The target is a single-stranded DNA-binding protein from an Acidimicrobiales bacterium. The site lies across several strands and a short loop, and mixes hydrophobic and charged side chains.

Target sequence: MNVVVLHGTLSSDAVTRALPSGDRLVQLELTIREAGSPTASVPLAWIGAPARATSWLAGTELVVRGRVQRRFFRVSGTTSSRTEVVVEAAVPARQRARASALVRAASVVLADGSETDALEVR

Starting antibody Fv: VH: EVQLLESGGGLVQPGGSLRLSCAASGFTFSDSNMNWVRQAPGKGLEWVSSIRASDGITYYADSLKGRFTISRDNSKNTLYLQMNSLRAEDTAVYYCARYGLYGFDIWGQGTLVTVSS VL: QSVLTQPPSASGTPGQRVTISCTGTSSNVGVLEYVSWYQQLPGTAPKLLIYGNNKRASGVPNRFSGSKSGTSASLAISGLRSEDFADYYCGTDDYYKMTLVFGGGTRLEIK

Predicted starting complex, target first:
């Protein structure tokens, strides 16, 4: 299972790029601050993002569900990597009902403990 | 009724140039993301270039090193590929293709480009 | 140099089911968000079979099906027929490089 739920604040404005396929790519930088933990910075990639995501500015608070991806590539003979979250769903945290539903959907998969065919798959 | 017809292929010497054309019919060309895909003899498919309908932005495979230029003329329902500084490894069948919803849903029959002395 | 790995060949007998895999490599993993599959019969242009991971293109028999799990996608062909002898390609976006990519192709033999 590769499921991530994040709650944080954008550290920069959303960056929108057009894919050759015609799909919209929205790239986000999410900062997570929790008491007693170091600040985490998480790059997000949202393929097929809705139009509303293109206007999100630095300071927007989001709840995100997605999966972790790590990509390797070569730079001048040296192998480097980039880790990011590929977004499946994201909403402004102020939309409390939608944010709660997003978190509950992810939590049900983990809390059930039953066979995967009995688990929620969306 | 839906068709893509490539033309302009042929034999050319290394270092030469060719311009491929693709005539479209049976769909709204001006709304379509158009592409070139090539296939060297006995080899697999290789995406070459795209041009978006909405904003005209172009994309190229890294292997081309700036030698090819994709363009379109919506008034003629025609896609173009200008190929310069041709090399032996550019020998291939060149397909015109539309990228629809998550895939290349319309293909031409291809035009052969042979780069040889 | 494909970032998507397919087995170079597969085989089956008439009536059997075969699957063809498409996997992102660890050193150059593409994001398999929306995978498409293409059939290329000998001497012909490619034809779209599957789009959006699991949706059949118009006119494609329901014995062709697609699926995706993580960084791997599969094309399944059930009830194999002699006319299924072809090369099969997967395709997707590489959003890091801003390109479209194909797998290396799989030659399906019917024995």
């Amino acid at each position: 299972m590769n499921v991530v739920v994040l709650h944080g604040t954008l550290s920069s404005d959303a960056v929108t790029r057009a894919l050759p396929s015609g799909d919209r790519l929205v790239q986000l930088e999410l900062t997570i601050r929790e008491a007693g933990s170091p600040t985490a910075s998480v790059p997000l990639a949202w393929i097929g993002a809705p139009a509303r995501a293109t206007s999100w500015l630095a300071g927007t608070e989001l709840v995100v569900r997605g999966r972790v991806q790590r990509r390797f590539f070569r730079v001048s003979g040296t192998t480097s990597s980039r880790t990011e979250v590929v977004v499946e769903a994201a909403v402004p945290a102020r939309q409390r009902a939608r944010a709660s539903a997003l978190v509950r959907a992810a939590s049900v998969v983990l809390a059930d403990g039953s066979e995967t065919d009995a688990l929620e798959v969306r | 009724e839906v068709q893509l017809l490539e033309s302009g292929g042929g034999l050319v010497q290394p270092g030469g140039s060719l311009r491929l054309s693709c005539a479209a019919s049976g769909f709204t060309f001006s709304d379509s993301n158009m592409n070139w895909v090539r296939q060297a003899p006995g080899k697999g498919l290789e995406w070459v270039s795209s041009i978006r309908a909405s904003d005209g932005i172009t994309y190229y495979a890294d292997s081309l090193k700036g030698r090819f230029t994709i363009s379109r003329d919506n008034s003629k329902n025609t896609l173009y590929l200008q190929m310069n500084s041709l090399r032996a490894e550019d020998t291939a069948v060149y397909y015109c293709a539309r990228y629809g919803l998550y895939g290349f849903d319309i293909w031409g029959q291809g035009t052969l480009v042979t780069v040889s002395s | 140099q494909s970032v998507l790995t397919q087995p170079p060949s597969a085989s089956g007998t008439p009536g059997q089911r075969v699957t063809i895999s498409c996997t992102g490599t660890s050193s150059n993993v593409g994001v398999l968000e929306y995978v498409s599959w293409y059939q290329q019969l000998p001497g012909t242009a490619p034809k779209l079979l599957i789009y959006g991971n699991n949706k059949r293109a118009s006119g494609v028999p329901n014995r062709f099906s697609g699926s995706k799990s993580g960084t791997s996608a599969s094309l399944a062909i059930s009830g194999l027929r002699s006319e299924d002898f072809a090369d099969y390609y997967c395709g997707t976006d590489d959003y890091y490089k801003m390109t479209l990519v194909f797998g290396g192709g799989t030659r399906l033999e019917i024995k």

All structures and binding outcomes here are computed, not measured. Numbering is sequential along each chain. Binder residues carry VH or VL, and residues without a prefix are the target's.

At the start, VH Arg52, VH Tyr59 and VH Tyr99 meet the stretch from Ala18 to Ser21, while VL Tyr95 rests against Leu19, Leu25, Ala45, Ile47 and Glu84. Each trial modifies the baseline, the best design so far.

Trial 1 swaps VH arginine 52 to lysine and VL aspartate 94 to glutamate, and the binder ends up far weaker in the prediction. VH Arg52 normally lies against Ala18, and VL Asp94 forms a salt bridge with Arg71. Both swaps conserve charge, yet no reliable binding mode emerges, so side-chain shape or reach probably matters at one or both positions.

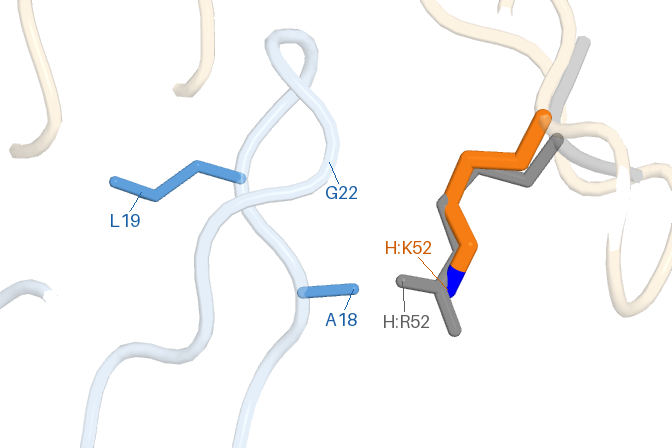
VH arginine 52 to lysine near Ala18, Leu19 and Gly22, with the old side chain gray, the new one orange and target residues blue. Dashes in these pictures mark polar contacts in a single prediction; some don't hold up in repeat predictions, and the text doesn't count them.

In trial 2, the VL aspartate 93 to leucine variant is expected to bind more strongly than the baseline. The aspartate hydrogen-bonds to Ser21 but sits near the negative Asp23. Leucine instead fits against Pro20 and Ser21, plausibly relieving repulsion while adding nonpolar contact. VH Arg52 also gains hydrogen bonds to the backbone of Leu19 and Gly22. The swap is kept.

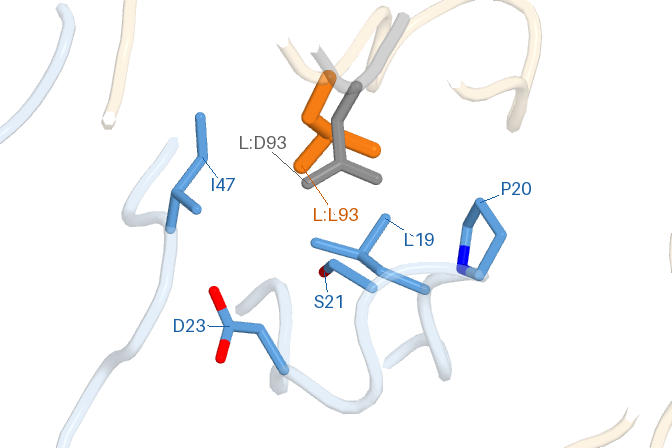
VL aspartate 93 to leucine, with Pro20, Ser21 and Asp23.

With VL tyrosine 96 to arginine in trial 3, predicted engagement of the target wanes sharply. The tyrosine leans on Arg71, and the variant cannot be placed with confidence. Setting a positive charge beside Arg71 may be costly in this baseline.

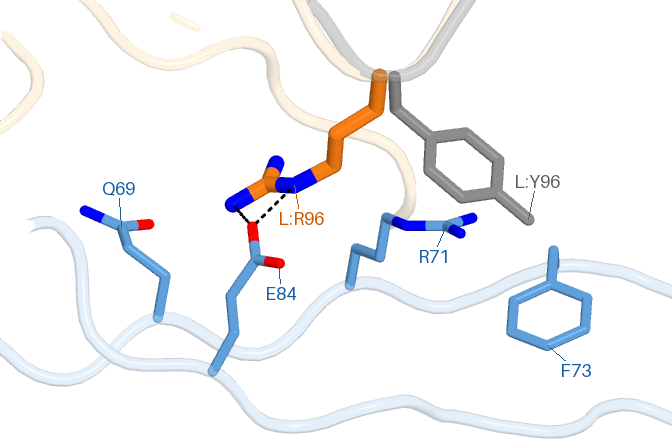
VL tyrosine 96 to arginine, with Arg71, Phe73 and Glu84.

Trial 4 is VL tyrosine 95 to threonine, and the computed call is far worse. The tyrosine covers Leu25, Ala45 and Ile47 and hydrogen-bonds to Gln69 and Glu84. Threonine is probably too short to do both jobs, and no convincing complex forms.

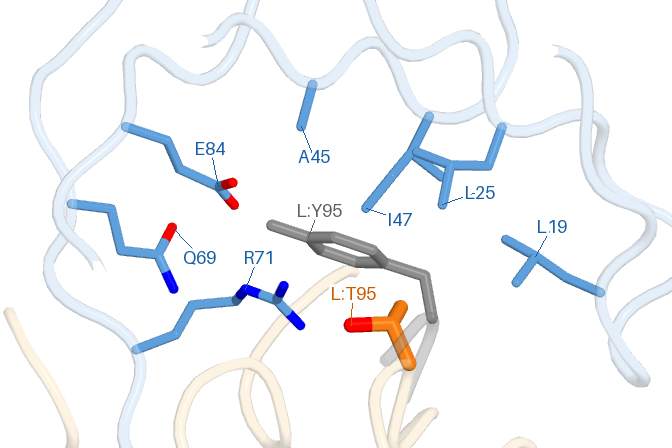
VL tyrosine 95 to threonine, with Leu25, Ile47, Gln69 and Glu84.

Following VL glycine 30 to leucine and VL tyrosine 95 to tryptophan in trial 5, the design is predicted to bind much less tightly. Tryptophan keeps the hydrophobic patch covered but loses the hydrogen bonds to Gln69 and Glu84. The leucine only grazes Arg71, as the glycine does Gln69, and VL Asn28 loses its backbone hydrogen bond with Phe72. The missing hydroxyl or a less flexible loop could be responsible.

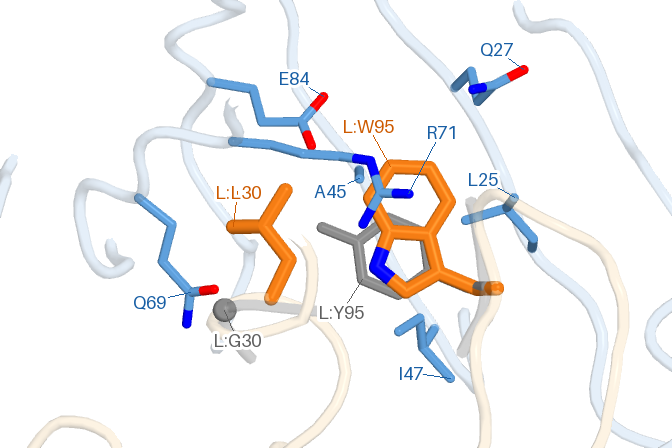
VL tyrosine 95 to tryptophan and VL glycine 30 to leucine, with Ile47, Gln69, Arg71 and Glu84.

Trial 6 swaps VL glutamate 33 to isoleucine, VL tyrosine 96 to arginine and VL threonine 99 to alanine, giving a stronger predicted binder. VL Ile33 gives up the salt bridge to Arg67 and most contact with Ile47, while VL position 99 still just brushes Pro20. The pose shifts: VL Val31 reaches Arg67 and VL Leu32 reaches Val86 and Glu88, as VH Tyr102 leaves Asp23. VL Arg96 lies against Arg71 but also pairs with Glu84, which may offset the repulsion. The arginine that fails alone is thus tolerated in new company, and all three swaps carry forward.

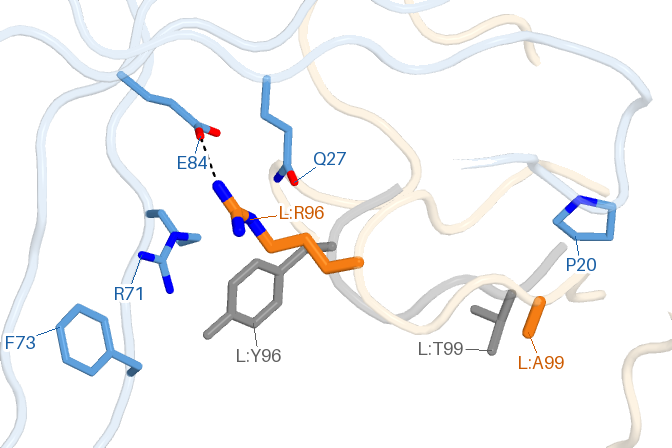
VL tyrosine 96 to arginine and VL threonine 99 to alanine, with Pro20, Arg71 and Glu84.

In trial 7, the VH tyrosine 99 to glutamine variant is expected to bind far more weakly than the baseline. The ring sits against Ser21, and without it there is no dependable pose. A flexible amide may support the target's loop less well.

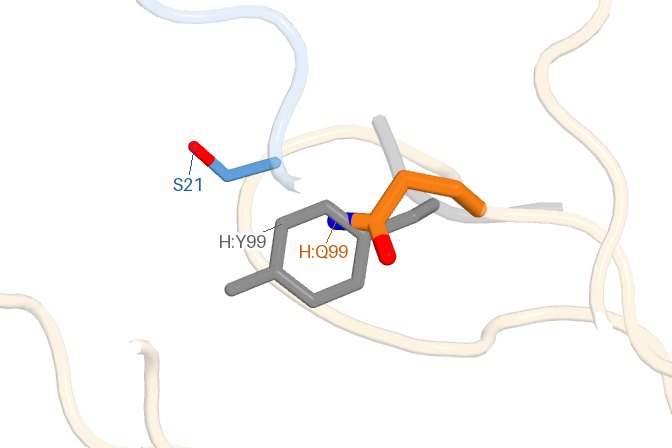
VH tyrosine 99 to glutamine, with Ser21.

With VH tyrosine 99 to threonine and VL leucine 32 to tyrosine in trial 8, modelled engagement falls steeply. The old residues contact Ser21 and the Arg67, Val86 and Glu88 patch respectively, while the variant's placement is uncertain. Given trial 7, losing the VH ring may be explanation enough.

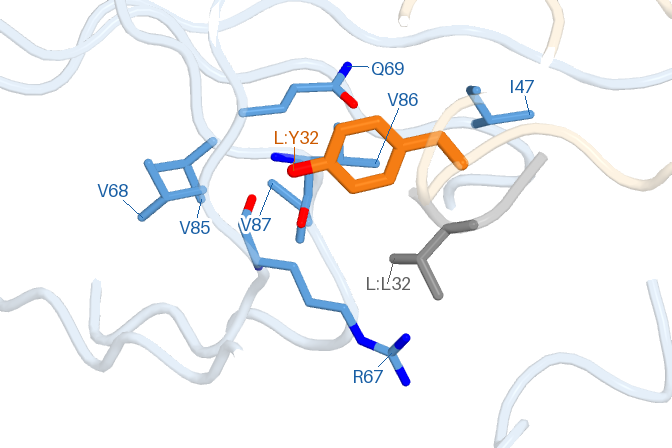
VL leucine 32 to tyrosine, overlaid on the baseline pose, with Arg67, Gln69 and Val86.

Trial 9 is VL valine 31 to alanine with VL leucine 32 to phenylalanine, and the computed call is better. Alanine keeps Val86 but releases Arg67 and Gln69. Phenylalanine retains the leucine's contacts and adds Gly66 and Val87, while VH Arg52 lets go of Gly22. A flat ring beside a small neighbour may fit these strands better, though neither swap is tested alone. Both are kept.

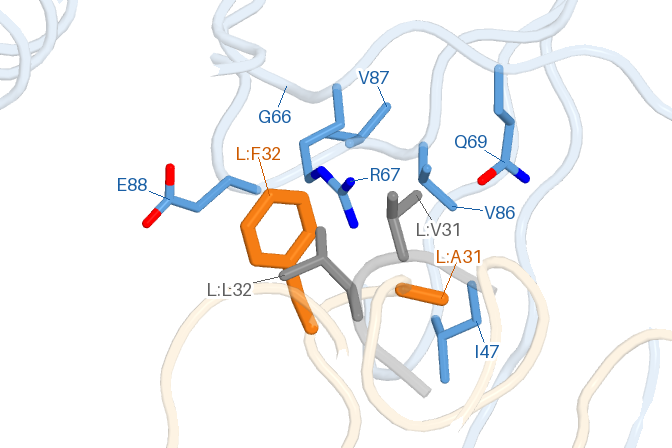
VL leucine 32 to phenylalanine and VL valine 31 to alanine, with Gly66, Arg67, Val86 and Glu88.

Following VH serine 50 to leucine and VL alanine 31 to tryptophan in trial 10, binding is predicted to be much looser. The serine skims Pro20 and the alanine touches Val86. No credible pose remains, perhaps because one or both positions lack room for a bulky side chain.

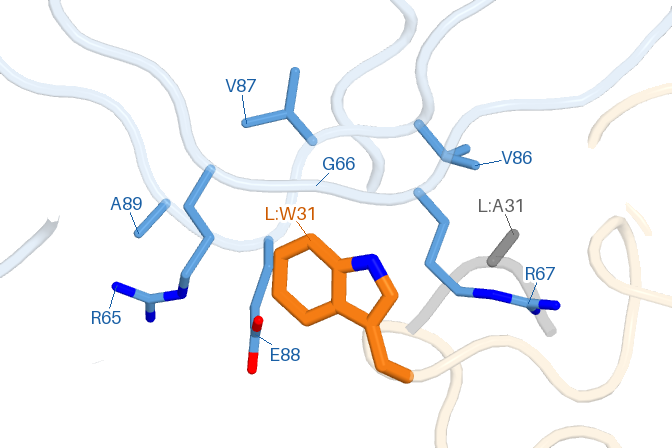
VL alanine 31 to tryptophan, overlaid on the baseline pose, with Arg67, Val86 and Glu88.

Trial 11 swaps VL phenylalanine 32 to alanine and VL leucine 100 to tyrosine, and the modelled binder ends up far weaker. Alanine removes the ring lying across the strands, while tyrosine may crowd Pro20 and Ser21, where the leucine fits. The complex is too uncertain to show which matters more.

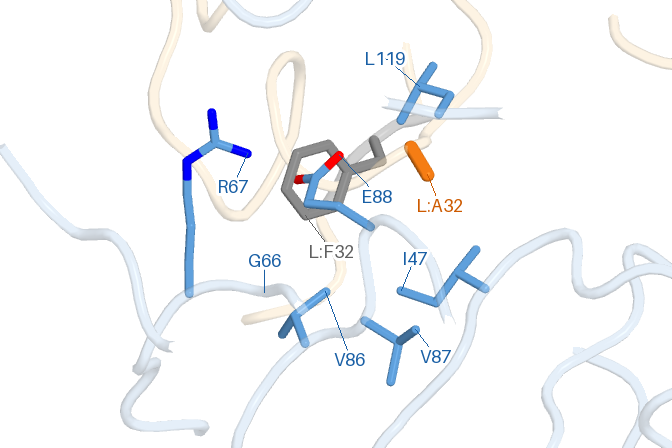
VL phenylalanine 32 to alanine, with Gly66, Arg67, Val86 and Glu88.

In trial 12, the variant with VH arginine 52 to lysine and VH aspartate 55 to serine is expected to show much weaker binding. Arginine rests on Ala18 and hydrogen-bonds to the Leu19 backbone, whereas lysine makes only glancing contact. Serine loses the aspartate's faint touch on Ala18. As in trial 1, the arginine's guanidinium group may be missed, but a second swap clouds the reading.

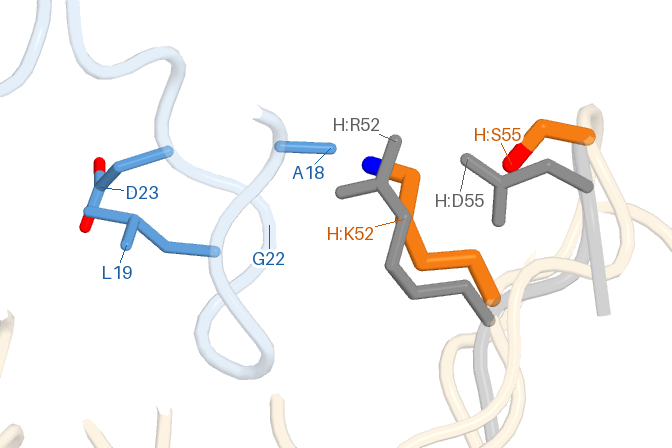
VH arginine 52 to lysine and VH aspartate 55 to serine, with Ala18, Leu19 and Gly22.

With VH leucine 101 to lysine and VL tyrosine 34 to arginine in trial 13, predicted engagement intensifies. Neither old residue holds a steady target contact in the baseline, nor does the new lysine. VL Arg34 forms a salt bridge with Asp23, and VH Tyr59 gains a hydrogen bond to the Leu19 backbone. The charge pair is a plausible contributor, though it is not tested separately. Both swaps join the baseline.

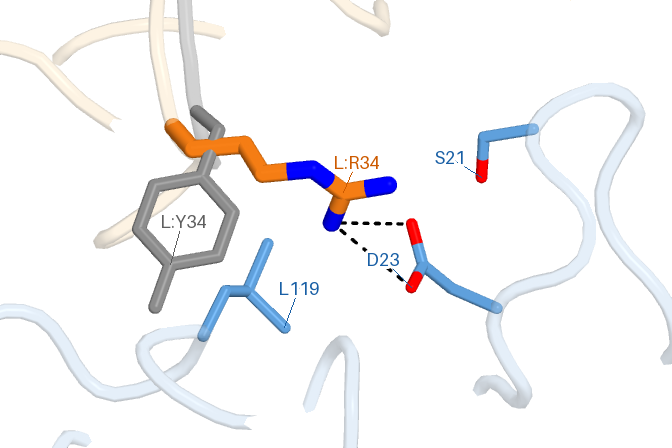
VL tyrosine 34 to arginine, with Ser21 and Asp23.

Trial 14 combines VH tyrosine 59 to leucine, VL tyrosine 95 to asparagine and VL arginine 96 to serine, and the computed call is far worse. The swaps remove the hydroxyl that bonds to the Ala18 and Leu19 backbone, the ring over Leu25, Ala45 and Ile47, and the salt bridge to Glu84. No trustworthy pose survives, and any of these losses could contribute.

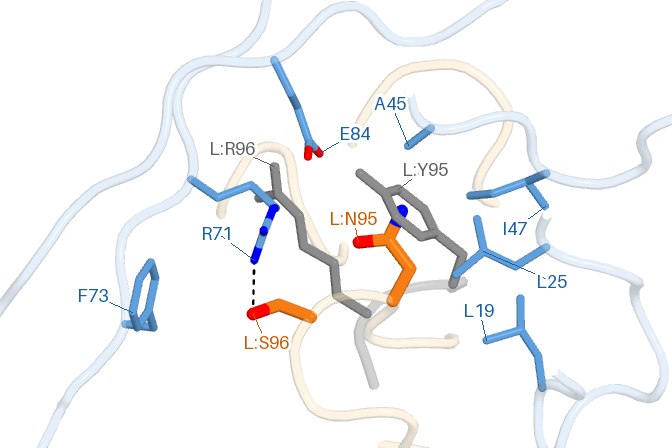
VL tyrosine 95 to asparagine and VL arginine 96 to serine, with Leu25, Ile47, Arg71 and Glu84.

Following VL lysine 55 to phenylalanine in trial 15, the design is predicted to bind about as tightly as the baseline. Neither side chain makes lasting contact with the target, which probably explains the indifference. The swap is not kept.

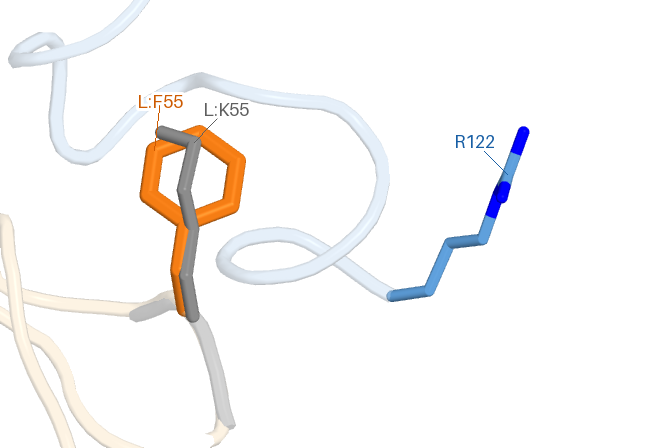
VL lysine 55 to phenylalanine, with Arg122.

Trial 16 swaps VH tyrosine 102 to asparagine, VL phenylalanine 32 to tryptophan and VL tyrosine 95 to glycine, leaving a far weaker predicted binder. VH Tyr102 has no stable target contact, but both VL rings have broad ones. The variant finds no clear pose. Losing VL Tyr95 could suffice, as trial 4 suggests, so little is learned about the tryptophan.

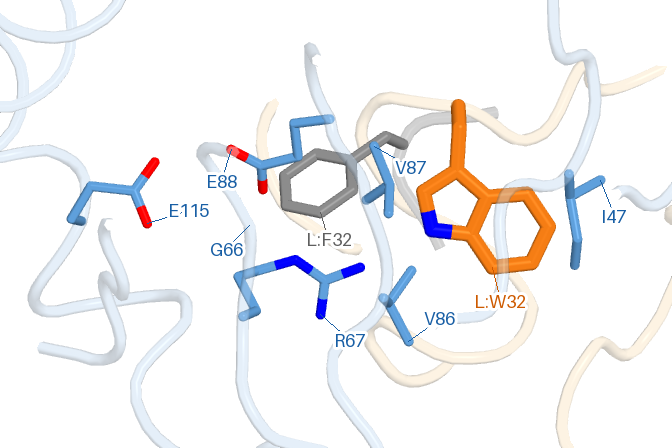
VL phenylalanine 32 to tryptophan, with Gly66, Arg67, Val86 and Glu88.

In trial 17, the variant with VH asparagine 33 to leucine, VH tyrosine 59 to glutamine and VL arginine 96 to serine is expected to bind far more weakly. Leucine firms up a marginal contact with Ser21. Glutamine keeps the Ala18 hydrogen bond, but both it and VH Arg52 lose the Leu19 backbone. Serine hydrogen-bonds to Arg71 and forfeits the Glu84 salt bridge. The losses apparently outweigh the gains.

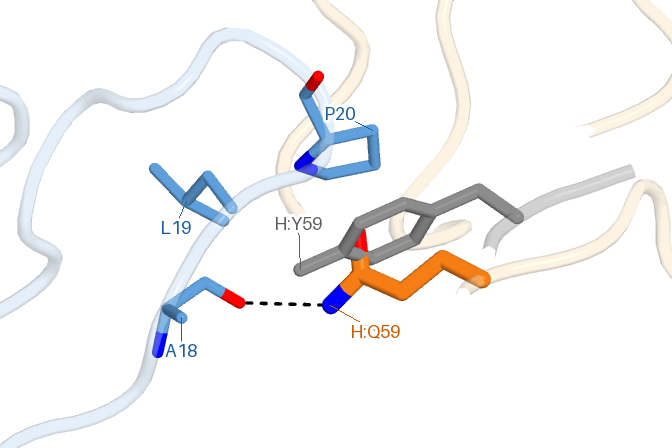
VH tyrosine 59 to glutamine, with Ala18, Leu19 and Pro20.

The best design overall comes from trial 13, with a confidently modelled interface and far better predicted binding than the start. It carries VH Lys101 and, in VL, Ala31, Phe32, Ile33, Arg34, Leu93, Arg96 and Ala99.

Final sequence: VH: EVQLLESGGGLVQPGGSLRLSCAASGFTFSDSNMNWVRQAPGKGLEWVSSIRASDGITYYADSLKGRFTISRDNSKNTLYLQMNSLRAEDTAVYYCARYGKYGFDIWGQGTLVTVSS VL: QSVLTQPPSASGTPGQRVTISCTGTSSNVGAFIRVSWYQQLPGTAPKLLIYGNNKRASGVPNRFSGSKSGTSASLAISGLRSEDFADYYCGTLDYRKMALVFGGGTRLEIK

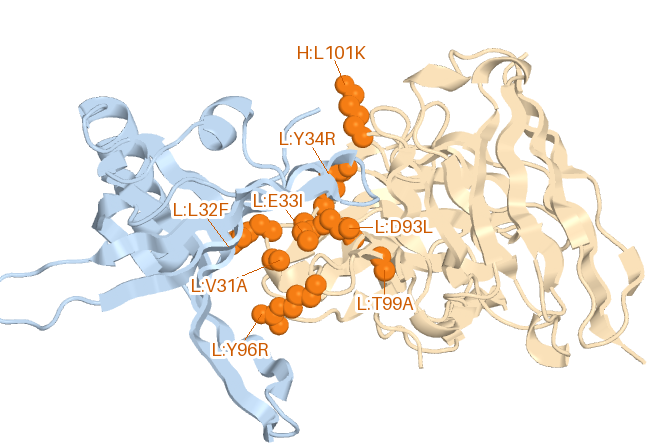
The final complex, with the target pale blue, the binder pale orange and side chains that differ from the start as orange spheres.

Along Ala18 to Ser21, the predictions favor hydrogen bonds to the target's backbone from VH Arg52 and VH Tyr59, a ring at VH 99, and leucines at VL 93 and VL 100 against Pro20 and Ser21. Nearby Asp23 appears to suit a positive partner such as VL Arg34.

On the strands, they favor tyrosine at VL 95, which covers Leu25, Ala45 and Ile47 while bonding to Gln69 and Glu84, and phenylalanine at VL 32 beside a small residue at VL 31. Arginine at VL 96 can pair with Glu84, but is favored only alongside its companion swaps.

The predictions argue against an acidic side chain near Asp23 and against replacing VL Tyr95 or VH Tyr99. Less certainly, because these swaps come in combination, they also disfavor lysine at VH 52, loss of the ring at VH 59 or VL 32, and extra bulk at VH 50, VL 31 or VL 100.